Designing an antibody against a Bacteroidota cyclase

The binder, an antibody Fv, covers a mostly helical surface of a Bacteroidota cyclase, where small and hydrophobic side chains lie among polar ones. All structures and binding effects here are computed predictions, not experimental findings.

Target: MATTIINSHKVESFAKWKQGFDAGESMRAQVGIIIKGVYQSVDDENHITVISEVPNADITRAILTGPGMKANMEKSGIISEPEIKILNQAI

Starting design: VH: QVQLVQSGAEVKKPGASVKVSCKASGYTTDVAPVNWVRQAPGQGLEWMGWIRPYNGKTNYAQKVQGRVTMTADTSTSTAYMDLRSLRSDDTAVYYCARPVLEERGGGFSLIFVWGQGTTVTVSS VL: DIVMTQTPLSLSVTPGQPASISCKSSQSDLDDYGAGYLYWYLQKPGQPPQLLIYEASNRYSGVPDRFSGSGSGTDFTLKISRVEAEDVGIYYCMQDVGLRLTFGQGTKVEIK

H: and L: mark the binder's heavy and light chains, and unprefixed residues belong to the target. Numbering is sequential along each chain. Each variant is made from and compared with the reference, the best design so far.

Q: Is H:F108W predicted to bind better or worse than the reference?

A: Worse. H:F108, in CDR-H3, rests against A62. The larger tryptophan yields no reliable pose, so contacts cannot tell us why.

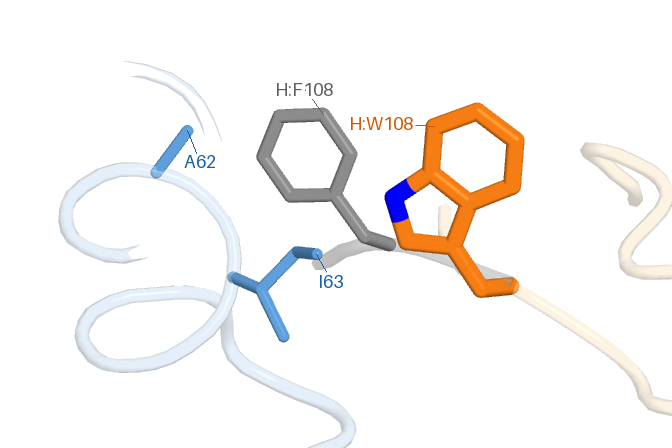
H:F108W near A62 and I63, with the old side chain gray, the new one orange and the target blue. The close-ups each come from a single predicted structure, whose polar contacts are dashed; the text follows the consensus of the predictions, so the two can differ.

Q: How does H:L101V/L:Y33T/L:Y37I compare with the reference?

A: It is predicted to underperform. H:L101 packs against V31 and I63, while the CDR-L1 tyrosines cover Q19, G20, A23, G24, M27 and K75. Smaller replacements may leave this surface uncovered, but their placement is uncertain.

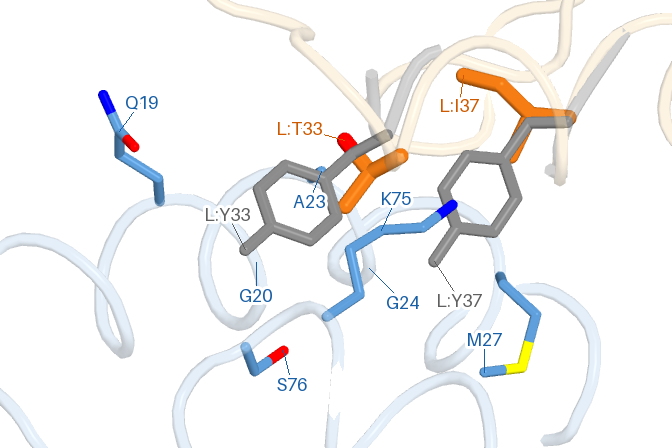
L:Y33T/L:Y37I laid onto the earlier pose, near Q19, A23, M27 and K75.

Q: Does H:N35V/H:F112L/L:D96E leave the target bound more firmly in the model?

A: No, far less firmly. H:N35 hydrogen-bonds to Q30, H:F112 packs against it, and L:D96 hydrogen-bonds to S26. No dependable pose emerges. Valine cannot make the asparagine's bond, which may contribute.

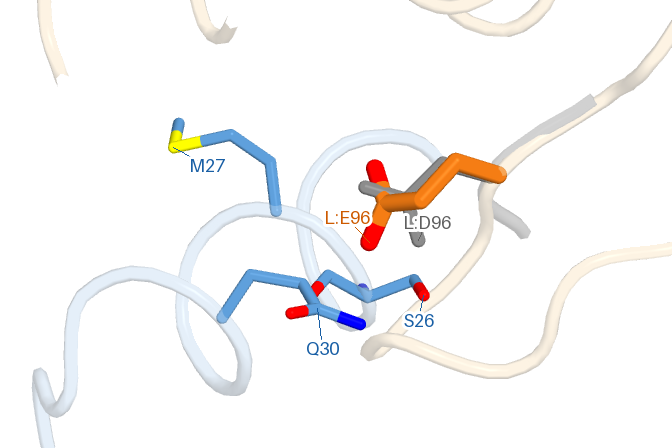
L:D96E laid onto the earlier pose, near S26, M27 and Q30.

Q: Is predicted binding gained or reduced with L:Y37F/L:V97I/L:G98W?

A: Greatly reduced. L:Y37 loses its hydroxyl, and two CDR-L3 residues that only graze S26 grow larger. Crowding is plausible, though without a trustworthy pose it remains a guess.

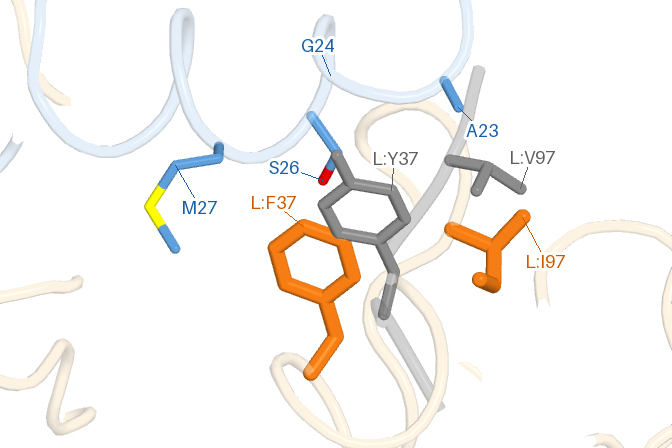
L:Y37F/L:V97I near A23, G24, S26 and M27.

Q: Would you expect L:D96N to loosen the binder's hold?

A: No, it is predicted to tighten it, and this becomes the reference. Asparagine still packs against S26 but loses the aspartate's hydrogen bond, while the L:G98 backbone gains one to S26. This lone change suggests that the site prefers an uncharged residue.

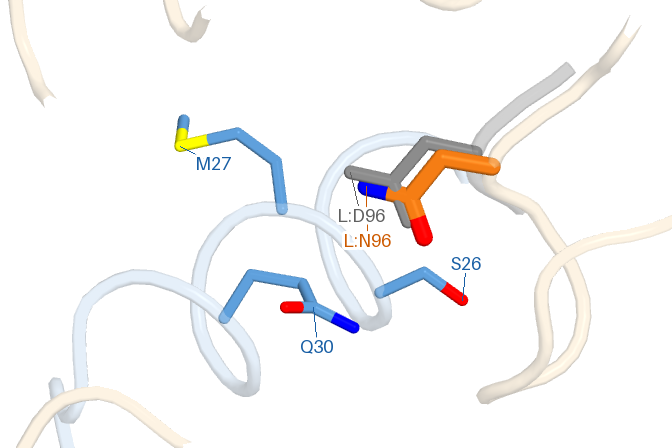
L:D96N near S26, M27 and Q30.

Q: Should H:P33A/H:F108L/L:N96V bind better or worse in the model?

A: Better, and all three changes carry forward. Alanine in CDR-H1 has the backbone NH that proline lacks, and a backbone hydrogen bond to Q30 appears. H:L108 reaches I63 as well as A62, and L:V96 adds hydrophobic M27 to its S26 contact. These gains may outweigh the lost L:D32 backbone bond to K75, but no single change can be credited.

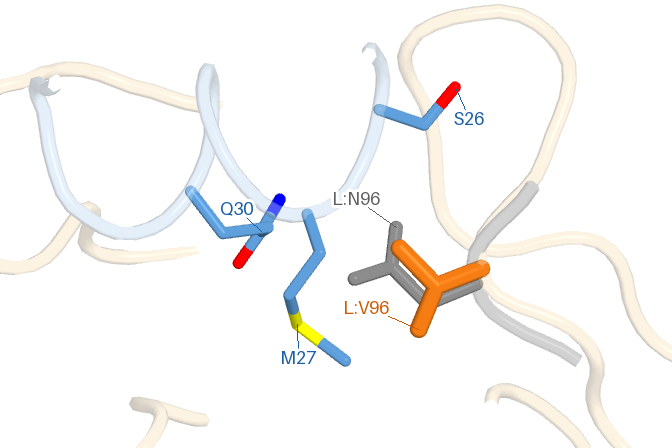
L:N96V near S26, M27 and Q30.

Q: How does H:A33Y/H:L108M/L:Y37E measure up?

A: It is predicted to fall far short, and cannot be placed with confidence. Tyrosine may be too bulky beside Q30, and glutamate brings charge to the nonpolar patch of A23, G24 and M27. Methionine's effect near A62 is unknown.

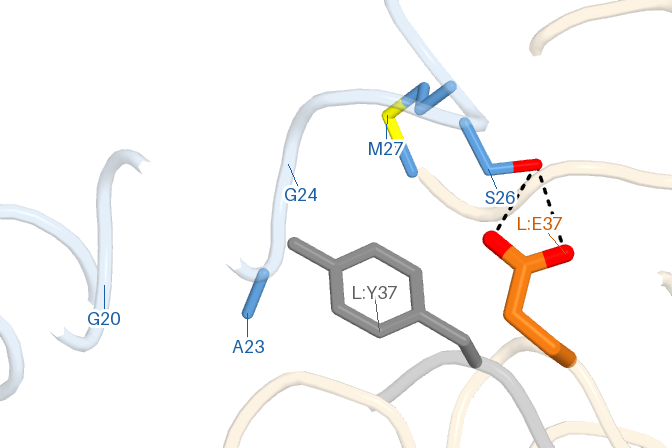
L:Y37E near A23, G24 and M27.

Q: Is the modelled grip firmer with H:V31A/H:G107Q/L:G36L?

A: Yes, and this is the new reference. Two glycines with little or no contact acquire side chains: H:Q107 packs against P67 and L:L36 against N72. H:A31 keeps the contact with P55, H:T29 meets I59, H:L108 now lies against A62 and G66, and the L:D32 bond to K75 returns. The wider footprint probably explains the gain.

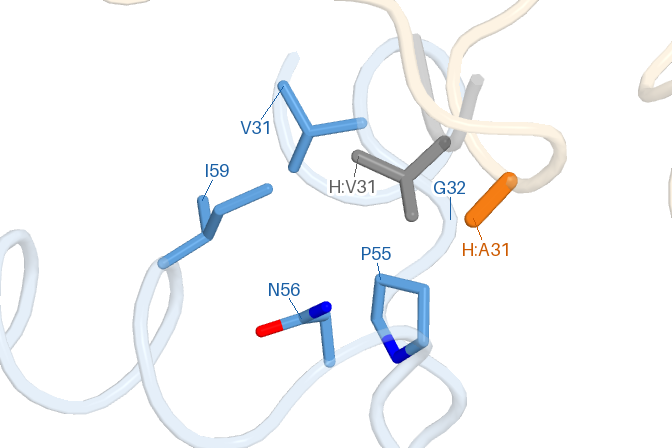
H:V31A near the target's G32, P55 and I59.

Q: Does H:L108W/L:D32E/L:Y33F gain or lose predicted binding?

A: Neither; it is about the same, so the reference stays. L:E32 adds a salt bridge to K16. L:F33 picks up S76 but loses the tyrosine's hydrogen bond to the K75 backbone, and H:W108 keeps A62 but not G66. Gains and losses may cancel.

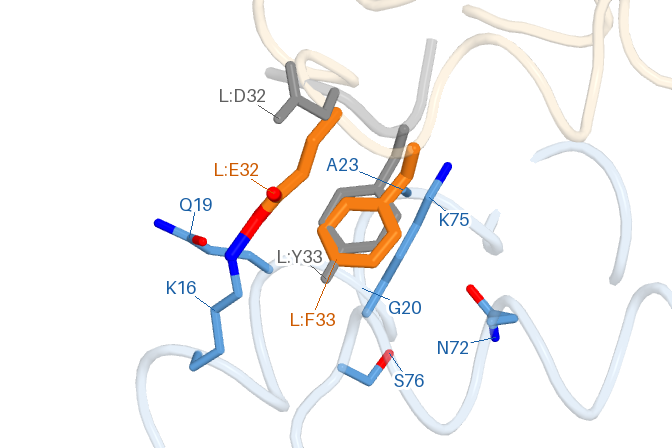
L:D32E/L:Y33F near K16, Q19, K75 and S76.

Q: Would you expect H:N35H/H:Q107T/L:Y37L to weaken the hold?

A: Yes, the predicted hold is far looser. H:H35 only brushes Q30 where asparagine hydrogen-bonded, H:T107 loses P67, and L:L37 merely skims M27. The pose shifts, and the H:A33 backbone bond moves from Q30 to A29, suggesting that the old side chains help position the binder.

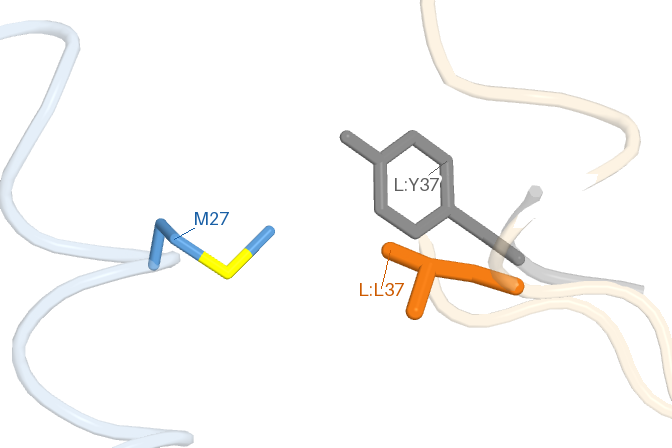
L:Y37L near M27, with the old binder laid onto the new pose.

Q: Is H:A33P/H:Q107Y/L:V97I expected to bind better or worse?

A: Far worse. Proline touches A29 and Q30 but forfeits the backbone hydrogen bond. H:Y107 meets G68 instead of P67, the G66 and N72 contacts disappear, and L:I97 still scarcely reaches S26. The new packing apparently fails to compensate.

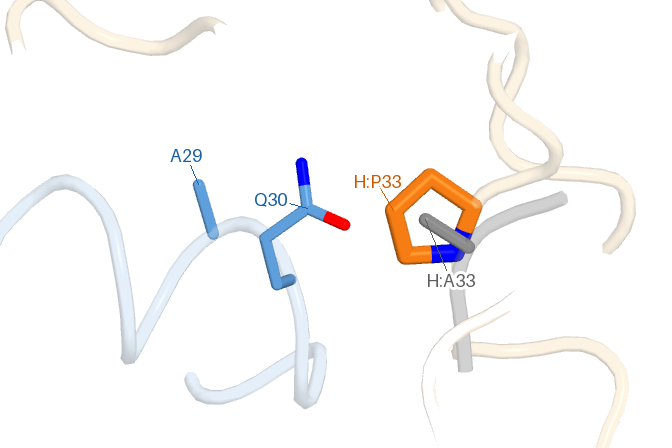
H:A33P near A29 and Q30.

Q: How does H:Y27G/L:Y37P/L:L99F fare against the reference?

A: It is predicted to underperform by a wide margin. L:F99 adds A29 while keeping E25 and the backbone bond to S26. However, L:P37 retains only M27, and L:Y33 loses Q19 and G20. H:G27 gives up a faint touch on I59, which H:T29 also leaves. Reduced coverage by CDR-L1 is a plausible cause.

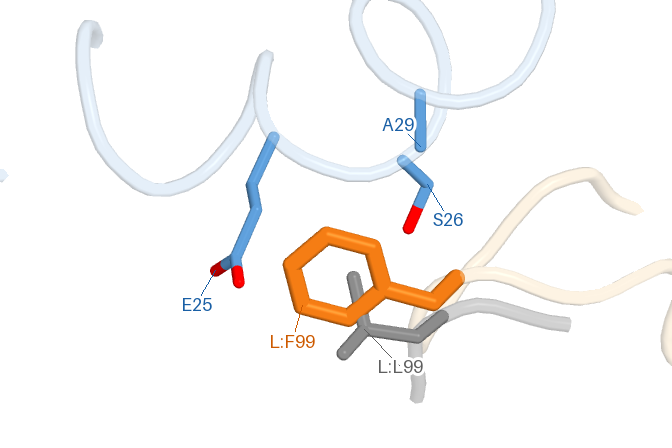
L:L99F near E25, S26 and A29.

Q: Does H:A33P/H:Q107G/H:L108W hold the target more firmly in the model?

A: No, much less firmly. H:W108 gains packing and a hydrogen bond with T65, but proline again removes the backbone bond to Q30, H:G107 hardly reaches P67, and L:L36 leaves N72. Since H:W108 was tolerated in one earlier combination, the other changes are likelier causes.

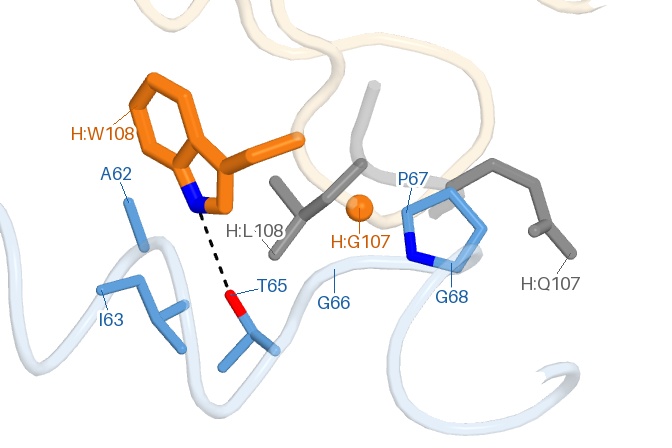
H:Q107G/H:L108W near A62, T65, G66 and P67.

Q: Is computed binding gained or reduced with H:A33E/H:R52K/L:L99Y?

A: Sharply reduced, and no credible pose results. In the reference, H:A33 sits against Q30, H:R52 in CDR-H2 hydrogen-bonds to the A29 backbone, and L:L99 packs against E25. Glutamate may crowd Q30, and lysine may not reproduce arginine's bond.

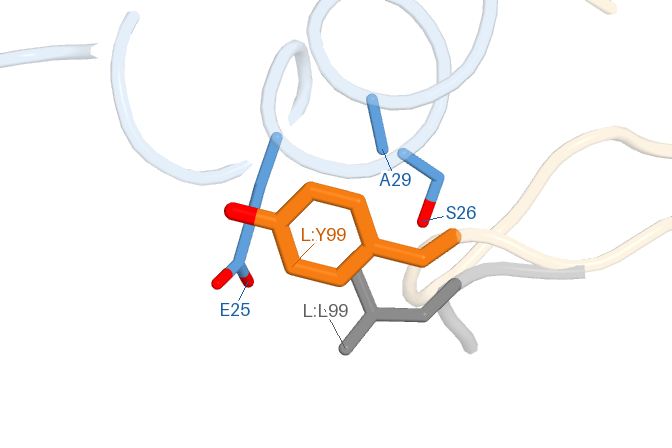
L:L99Y laid onto the earlier pose, near E25, S26 and A29.

Q: Would you expect H:A31V/L:Y33F/L:L36N to loosen the grip?

A: Yes, the model has it loosening. H:V31 touches P55 just as alanine does, but L:F33 loses A23 and the bond to K75, despite reaching K16 and S76. L:N36 abandons N72, and L:Y37 slips off A23 and G24. Poorer seating of CDR-L1 probably matters.

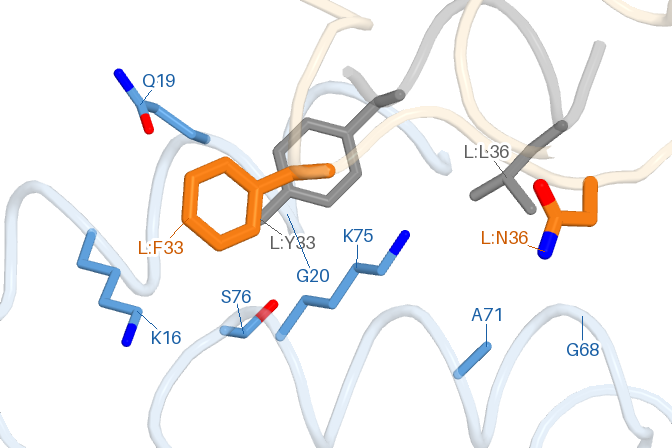
L:Y33F/L:L36N near K16, Q19, A71 and K75.

The best design carries H:V31A/H:P33A/H:G107Q/H:F108L/L:G36L/L:D96V. It is predicted to bind far better than the start, with moderate confidence in its interface.

Final design: VH: QVQLVQSGAEVKKPGASVKVSCKASGYTTDAAAVNWVRQAPGQGLEWMGWIRPYNGKTNYAQKVQGRVTMTADTSTSTAYMDLRSLRSDDTAVYYCARPVLEERGGQLSLIFVWGQGTTVTVSS VL: DIVMTQTPLSLSVTPGQPASISCKSSQSDLDDYGALYLYWYLQKPGQPPQLLIYEASNRYSGVPDRFSGSGSGTDFTLKISRVEAEDVGIYYCMQVVGLRLTFGQGTKVEIK

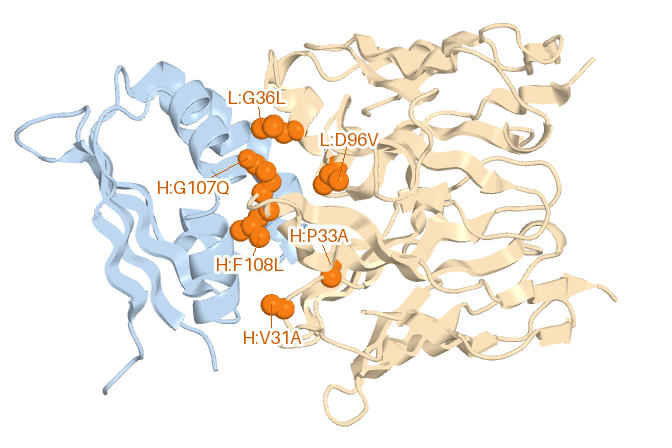
The final complex, with the target pale blue, the binder pale orange and side chains that differ from the start as orange spheres.

What does this target want? The predictions favor close contact along the helical stretch from Q19 to V31. Around Q30, they favor a small residue with a free backbone NH (H:A33), a hydrogen-bonding amide (H:N35) and packing from H:P99 and H:F112, with H:R52 bonding to A29. Beside S26 and M27, they favor an uncharged side chain such as L:V96, with backbone bonds from L:G98 and L:L99. Tyrosines L:Y33 and L:Y37 cover the small residues G20, A23 and G24, while H:Q107, H:L108 and L:L36 extend the packing to P67, A62 and N72.

The predictions argue against proline or bulk at H:33, an acid at L:96, replacing L:Y37, and trading away existing contacts to gain a new one. Most of these preferences come from grouped changes, so the evidence for any single position is tentative; it is clearest for removing the charge at L:96.